How does a binder grip a surface crowded with charge? The site on this target, a PAS domain-containing protein from Candidatus Edwardsbacteria, mixes many acidic side chains with a few basic and nonpolar ones. Any polar group that a binder covers gives up water and needs something in return. All structures and binding effects here are model predictions, not experimental findings.

Target sequence: MDDNKVKELLGELEASLVNSPHLAVMILDKDMQIVWHNKRFGDEFGESGEVVGKRCFDITAAGKPHAGCPLKVSQKEGRNTKGYFDMGDKLFFFLTIPLKDGYAAKVHTYLPKDGQGKIEEI

The binder is a 119-residue nanobody with three variable loops, CDR1 to CDR3.

Starting sequence: EVQLVESGGGVVQPGGSLRLSCAASGSSISKFIAAWYRQAPGKQRELVALILRTGNAFSADSVKGRFTISRVNAKDTVYLQMNSLRPEDTALYYCYMYRFVRSGRLDYWGQGTLVTVSS

This is the structural model for those sequences.
């Protein structure tokens, strides 16, 4: 397999992950304001003209405080962080990824609580 | 303007069930996040359950496994199925809906429907 094929496949993979119907993705600036989000996030919370420029915790927190903000840890220490919390019948799982110039990505999805593996299409 | 009208409250014995409904008029609810709050006498209003535009739903710890929020956008209606009711669930239950707009958010409250759990 040559390097050009691998680059092509990685590009396809990146687009598929960013545009996933299963992953909500947003890019945040150093003040935790949303500067961009994917379609899945918009489907959950609102269109770009409605949510861009607002702080992520004003949109996604649902009134529940987050102890030891994982995003600030990720930005300050330059490393990924993750977490979850119980939302009822599912777990809310999230990942934060530091980006250049103080930006960060935040990705979230929903996981079943019982740990049973199954294959679903949405 | 959007108006929210709750129904389905009443008196029920411990262990019983009720289904609350919240009917919206004045706009489609499809772009709204919806929630149920409750307020017992002498307590602050608290979130009970919340449902995103996509149907993903969240419940407070005190009601997990017993209460289920759902939505039917075609009927502009949000529901709260309340099972295994306890005396401490006695409260005035409010429907709440909101959406984000460029300048902030639009939000609407219903008048509330009373749920009394007593023997």
């Amino acid at each position: 397999m040559d390097d050009n094929k691998v680059k092509e496949l990685l590009g396809e993979l990146e687009a598929s992950l960013v545009n996933s119907p299963h992953l909500a993705v947003m890019i945040l600036d150093k003040d935790m304001q949303i500067v961009w989000h994917n379609k899945r996030f918009g489907d959950e919370f609102g269109e770009s003209g409605e949510v861009v420029g607002k702080r992520c915790f004003d949109i996604t927190a649902a009134g529940k405080p987050h102890a030891g903000c994982p995003l600030k840890v990720s930005q300050k220490e330059g490393r990924n962080t993750k977490g979850y919390f119980d939302m009822g019948d599912k777990l809310f799982f999230f990942l934060t990824i530091p980006l250049k110039d103080g930006y960060a990505a935040k990705v979230h999805t929903y996981l079943p609580k019982d740990g049973q593996g199954k294959i679903e299409e949405i | 303007e959007v108006q929210l009208v709750e129904s389905g409250g009443g008196v029920v014995q411990p262990g019983g069930s009720l289904r609350l409904s919240c009917a919206a008029s004045g706009s489609s609810i499809s772009k709204f996040i919806a929630a149920w709050y409750r307020q017992a006498p002498g307590k602050q209003r608290e979130l009970v359950a919340l449902i995103l535009r996509t149907g993903n739903a969240f419940s407070a710890d005190s009601v997990k496994g017993r209460f289920t929020i759902s939505r039917v956008n075609a009927k502009d209606t949000v529901y709260l199925q309340m099972n295994s009711l306890r005396p401490e669930d006695t409260a005035l239950y409010y429907c709440y809906m909101y959406r984000f707009v460029r300048s902030g958010r639009l939000d609407y409250w219903g008048q509330g429907t009373l749920v009394t759990v007593s023997s």

Both chains are numbered sequentially, without an antibody numbering scheme. Swaps are always in the binder, and each variant is compared with its parent, the best design so far.

## Variant 1

Is Leu52→Ile + Arg53→Met + Gly104→His positive, negative or null for affinity?

Prediction: Strongly negative, most likely.

In the parent's CDR2, Leu52 rests against target Glu44 and Phe45. Arg53 touches target Glu44, hydrogen-bonds to the backbone of Asp43 and forms a salt bridge with Glu47. Gly104, in CDR3, only grazes target Lys54. The variant cannot be placed reliably. Methionine cannot reproduce arginine's polar bonds, a plausible cost, but any of the swaps could contribute.

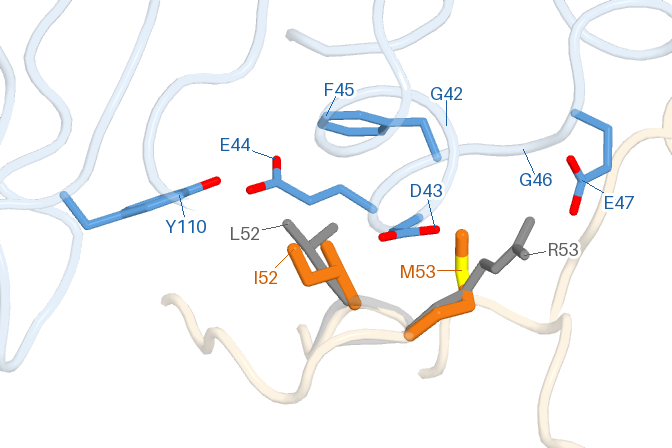
Arg53→Met and Leu52→Ile, laid onto the parent's pose near target Asp43, Glu44, Phe45 and Glu47, with old side chains gray, new ones orange and target residues blue. The close-ups each come from a single predicted structure, whose polar contacts are dashed; the text follows the consensus of the predictions, so the two can differ.

## Variant 2

How does Arg99→Gln affect recognition of the target?

Prediction: Recognition suffers badly.

Arg99, in CDR3, forms a salt bridge with target Glu50. Glutamine is polar but neutral, and no dependable pose emerges with it. This suggests that positive charge is useful beside this acidic stretch of helix.

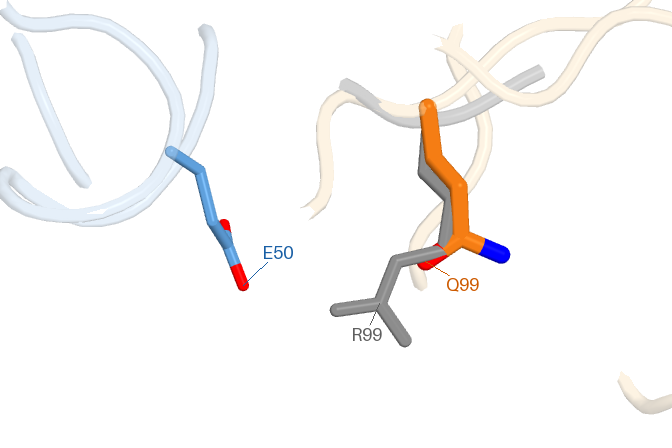
Arg99→Gln beside target Glu50.

## Variant 3

What is the effect of Phe58→Ile + Ser59→Ile + Gly104→Leu on binding?

Prediction: Very unfavourable.

In CDR2, Phe58 lies against target Met87, and Ser59 makes a backbone-to-backbone hydrogen bond with the same residue. Gly104 has little contact to lose. The variant's position on the target is uncertain. Removing the ring may spoil the packing, or leucine may restrict a loop that needs glycine's flexibility; the effects cannot be separated.

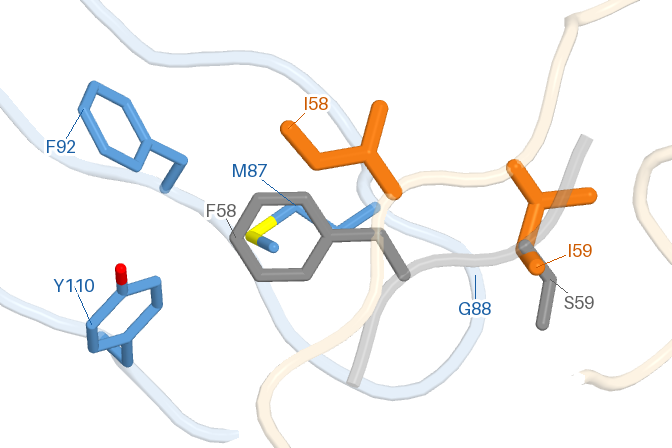
Phe58→Ile and Ser59→Ile near target Met87 and Gly88.

## Variant 4

Does Arg102→Val compromise binding relative to the parent?

Prediction: Yes, it compromises it.

Arg102, in CDR3, only brushes target Gly49, Glu50 and Lys54, yet with valine the model finds no convincing pose. Such light contacts explain little. Longer-range attraction to the acidic surface may be involved.

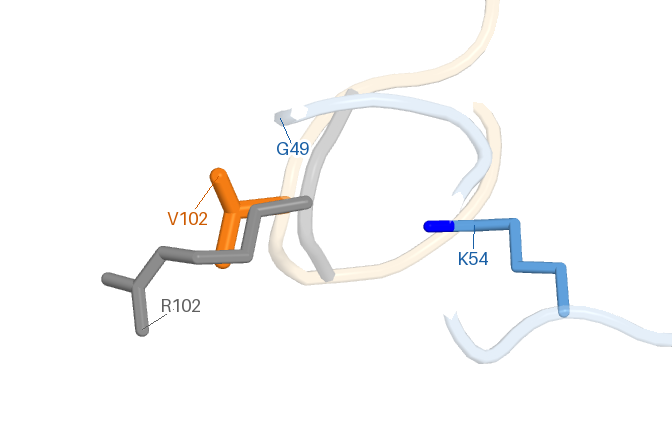
Arg102→Val near target Gly49 and Lys54.

## Variant 5

How would Leu52→Phe + Thr54→Ser + Val101→Arg change the interaction?

Prediction: It would weaken it greatly.

In the parent, Leu52 meets target Glu44 and Phe45, while Thr54 sits against target Asp43 and Glu44. The backbone of Val101, in CDR3, hydrogen-bonds to target Lys54. The variant has no trustworthy pose. Serine removes a methyl group that may help packing, and arginine brings positive charge near a lysine, but neither can be singled out.

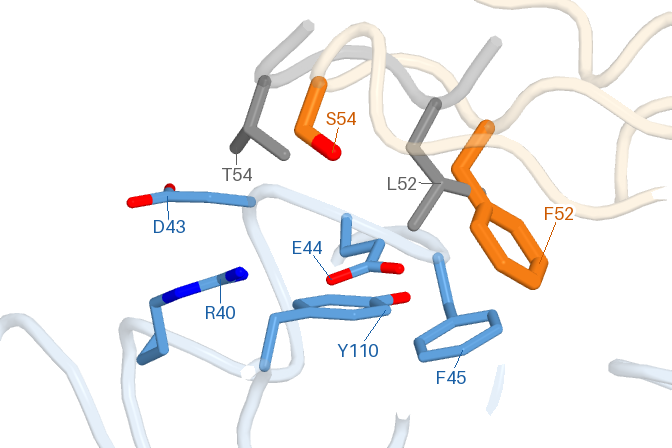
Leu52→Phe and Thr54→Ser near target Asp43, Glu44 and Phe45.

## Variant 6

Does Arg53→Tyr + Arg99→Tyr + Phe100→Val weaken the interaction?

Prediction: Yes, severely.

The tyrosines remove the charges that pair with target Glu47 and Glu50. Valine shrinks Phe100, the CDR3 ring that nestles against target Glu50, Val51, Lys54 and Ile59. The resulting complex cannot be modelled with confidence, and lost charge and lost packing are both plausible causes.

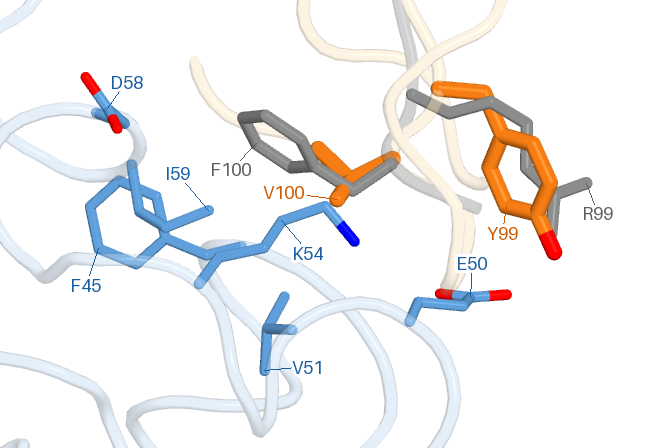
Phe100→Val and Arg99→Tyr, laid onto the parent's pose near target Glu50, Val51, Lys54 and Ile59.

## Variant 7

How should Ser59→Met be rated for affinity: positive, negative or null?

Prediction: Positive, most likely.

The backbone hydrogen bond to target Met87 survives, and methionine adds packing against target Gly88. Glycine has no side chain, so a long, flexible neighbour can approach its backbone closely, which may explain the gain. Met59 is carried forward.

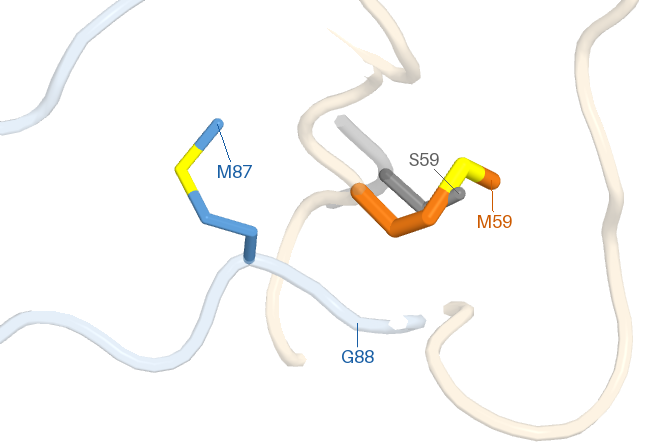
Ser59→Met beside target Met87 and Gly88.

## Variant 8

What does Ala57→Ser + Met59→Ser + Val101→Arg do to recognition?

Prediction: Recognition suffers heavily.

Ala57, in CDR2, has only a glancing contact with target Met87. Restoring Ser59 removes the side chain that reaches target Gly88, and Arg101 again alters the residue bonded to target Lys54. No reliable pose results. Arg101 has now appeared in two poorly rated variants, making it a suspect, though it is never tested alone.

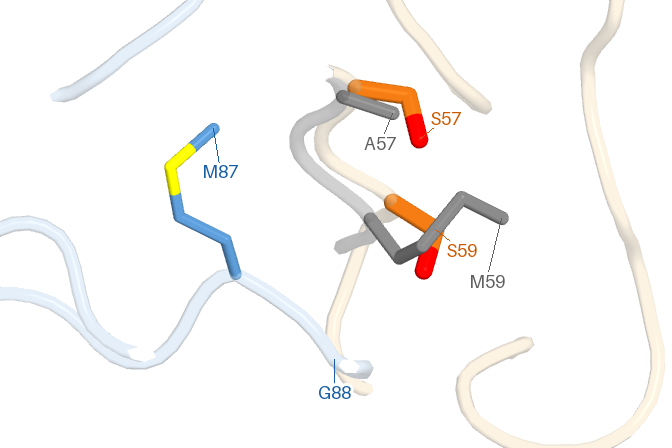
Met59→Ser and Ala57→Ser near target Met87 and Gly88.

## Variant 9

How is the effect of Arg102→Asn on binding best characterised?

Prediction: Unfavourable; binding suffers.

Asparagine skims target Gly49, Glu50 and Lys54 just as arginine does, so the contacts do not account for the decline. Both valine and asparagine remove a positive charge, which fits the idea of attraction at a distance.

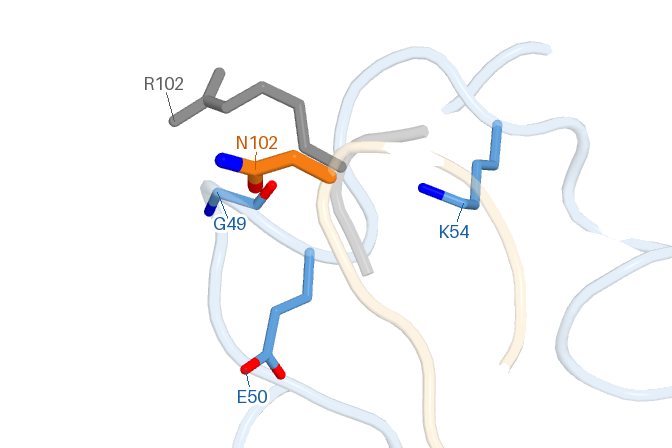
Arg102→Asn near target Gly49, Glu50 and Lys54.

## Variant 10

Is binding compromised by Leu52→Pro + Arg53→Lys + Arg105→Lys?

Prediction: Yes, by a wide margin.

In this parent, Leu52 contacts target Glu44 and Phe45, and Arg53 touches Glu44 and bonds to the backbone of Asp43. Arg105, in CDR3, has no lasting contact. The swaps preserve charge, yet the pose is unresolved. Proline may distort CDR2, or lysine may fail to match arginine's hydrogen-bonding geometry.

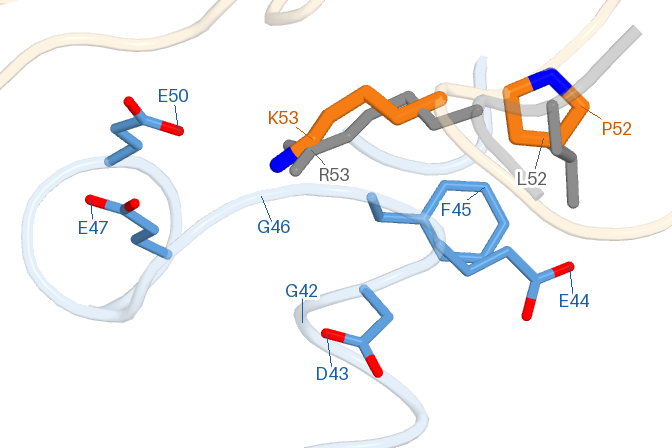
Arg53→Lys and Leu52→Pro near target Asp43, Glu44, Phe45 and Glu47.

## Variant 11

How would Leu52→Phe alone change the interaction?

Prediction: It would strengthen it.

Phenylalanine keeps leucine's partners, target Glu44 and Phe45, and its broader face may fit them better. The gain comes despite the loss of a hydrogen bond between binder Asn56 and target Arg40. This swap also appears in variant 5, so a poor combination can hide a useful change. Phe52 joins the parent.

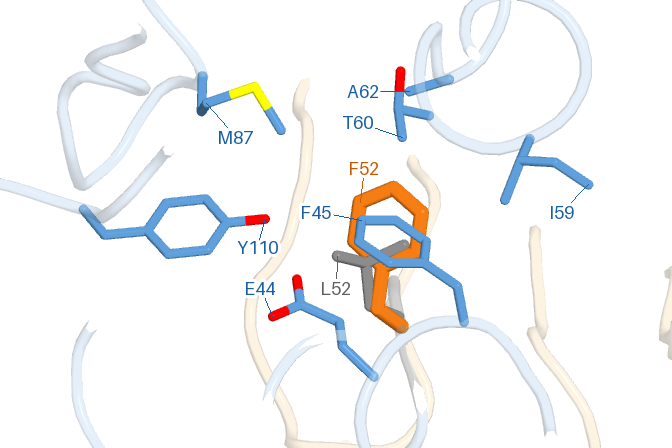
Leu52→Phe near target Glu44 and Phe45.

## Variant 12

Does Ile33→Leu + Leu50→Glu + Asn56→Glu weaken the interaction?

Prediction: No, it tightens considerably.

In CDR1, Ile33 scarcely reaches target Glu44 and Phe45, whereas Leu33 packs against Phe45. In CDR2, Leu50 touches target Ala62; its glutamate replacement lies against target Thr60 and Ala61 and hydrogen-bonds to the backbone of Ala61 and Ala62. Glu56 retains asparagine's contact with target Tyr110 and adds a salt bridge to Arg40, although it sits near the like charge of Glu44.

Binder Leu47 now meets target Ala61 and Ala62, Phe52 trades target Glu44 for Thr60, and Arg102 loses a backbone hydrogen bond to target Lys54. Acidic residues can apparently suit an acidic site when each finds a local partner. All three swaps are carried forward, with the credit undivided.

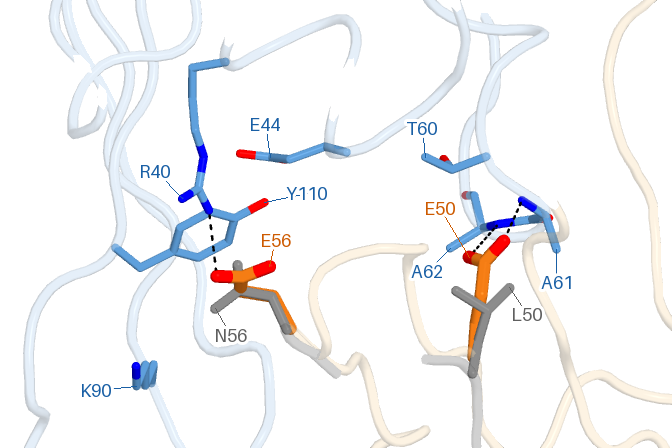
Asn56→Glu and Leu50→Glu near target Arg40, Glu44, Thr60, Ala61, Ala62 and Tyr110.

## Variant 13

Is Phe52→Tyr positive, negative or null for affinity?

Prediction: Null, most likely.

Either ring sits against target Phe45, Thr60 and Met87, and the hydroxyl finds no new bond. Binder Lys64 loses contact with target Met87, and Gly104 loses a backbone hydrogen bond to target Lys54, without evident cost. The ring seems to be what matters, and Phe52 stays.

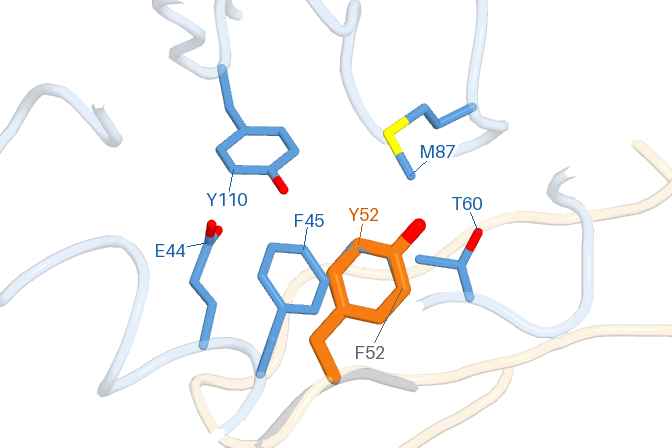
Phe52→Tyr near target Phe45, Thr60 and Met87.

## Variant 14

How well is the target recognised after Glu56→Arg + Phe58→Gly + Gly104→Asn?

Prediction: Far less well.

Arg56 still touches target Tyr110 but gives up the salt bridge to Arg40. Gly58 loses the ring's packing against target Ala62 and Met87, and Asn104 loses the backbone bond to target Lys54. The interface also shifts: binder Thr54 gains a hydrogen bond to target Glu44, for example, while Met59 leaves target Gly88. The new contacts apparently cannot offset the combined losses.

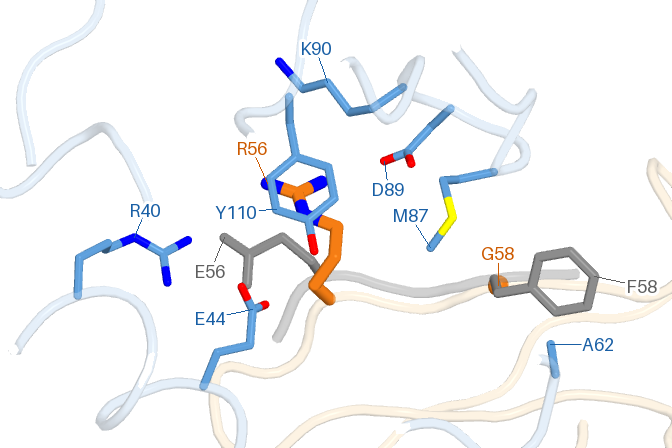
Glu56→Arg and Phe58→Gly near target Arg40, Ala62, Met87 and Tyr110.

## Variant 15

What effect does Arg99→Lys have on binding?

Prediction: Neutral; binding is about the same.

Lysine makes no steady contact, so the salt bridge to target Glu50 appears dispensable here. Set beside the glutamine result, this suggests that charge matters more than the exact pairing, although this parent may simply be more tolerant. Arg99 stays.

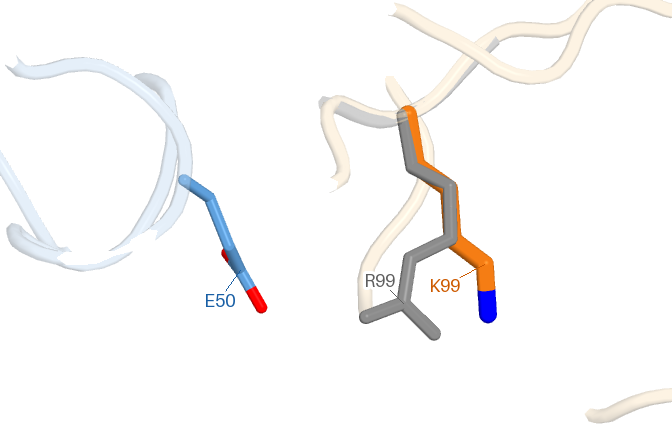
Arg99→Lys beside target Glu50.

## Variant 16

Does Thr54→Arg + Phe100→Tyr + Arg102→Ala compromise binding?

Prediction: Yes, it does.

Arg54 keeps threonine's contacts with target Asp43 and Glu44 but presses against the like-charged Arg40. Tyr100 preserves the ring's packing and adds hydrogen bonds to the backbone of target Asp58 and Ile59. Ala102 grazes only target Gly49 and again removes a positive charge. Binder Tyr98 and Val101 lose hydrogen bonds to target Ile59 and Lys54, respectively. These costs may mask a benefit from tyrosine, and the parent is retained.

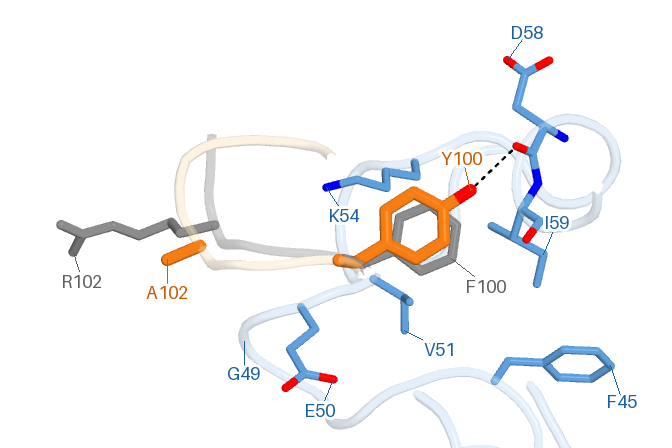
Phe100→Tyr and Arg102→Ala near target Gly49, Glu50, Lys54, Asp58 and Ile59.

## What the target wants

The best design is variant 12, carrying Ile33→Leu + Leu50→Glu + Leu52→Phe + Asn56→Glu + Ser59→Met. It has a confidently modelled interface and is predicted to bind far better than the start.

Final sequence: EVQLVESGGGVVQPGGSLRLSCAASGSSISKFLAAWYRQAPGKQRELVAEIFRTGEAFMADSVKGRFTISRVNAKDTVYLQMNSLRPEDTALYYCYMYRFVRSGRLDYWGQGTLVTVSS

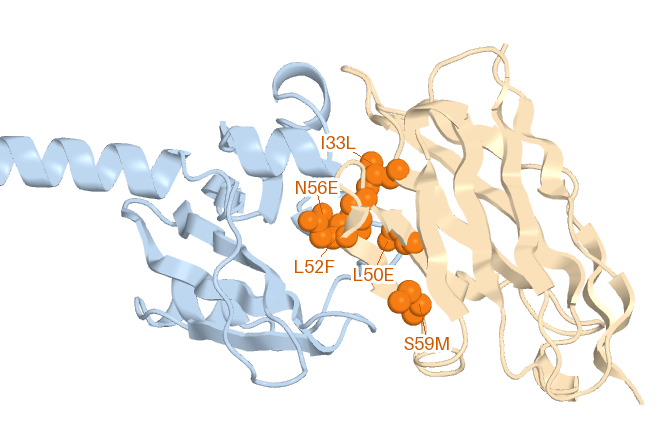
The whole final complex, with the target pale blue, the binder pale orange and side chains that differ from the start as orange spheres.

The predictions favor nonpolar packing supported by well-placed charges. CDR2 carries much of the interface, with an aromatic ring at 52 against target Phe45, Thr60 and Met87, Phe58 against Met87, and Met59 reaching Gly88. Binder Leu33 and Phe100 extend the packing to target Phe45 and to Val51 and Ile59, respectively.

Among polar groups, the favored design places binder Glu50 at the backbone of target Ala61 and Ala62, Glu56 at target Arg40, Arg53 at target Asp43 and Glu47, and the untested framework Lys64 at target Asp86. In CDR3, the predictions favor a positive side chain at 99 and arginine at 102.

The clearest thing to avoid is neutralising 99 or 102. On weaker evidence from combined swaps, the predictions also discourage shrinking the rings at 58 and 100, putting proline at 52, replacing Arg53 or Gly104, and placing arginine at 54, 56 or 101, near the target's own positive charges.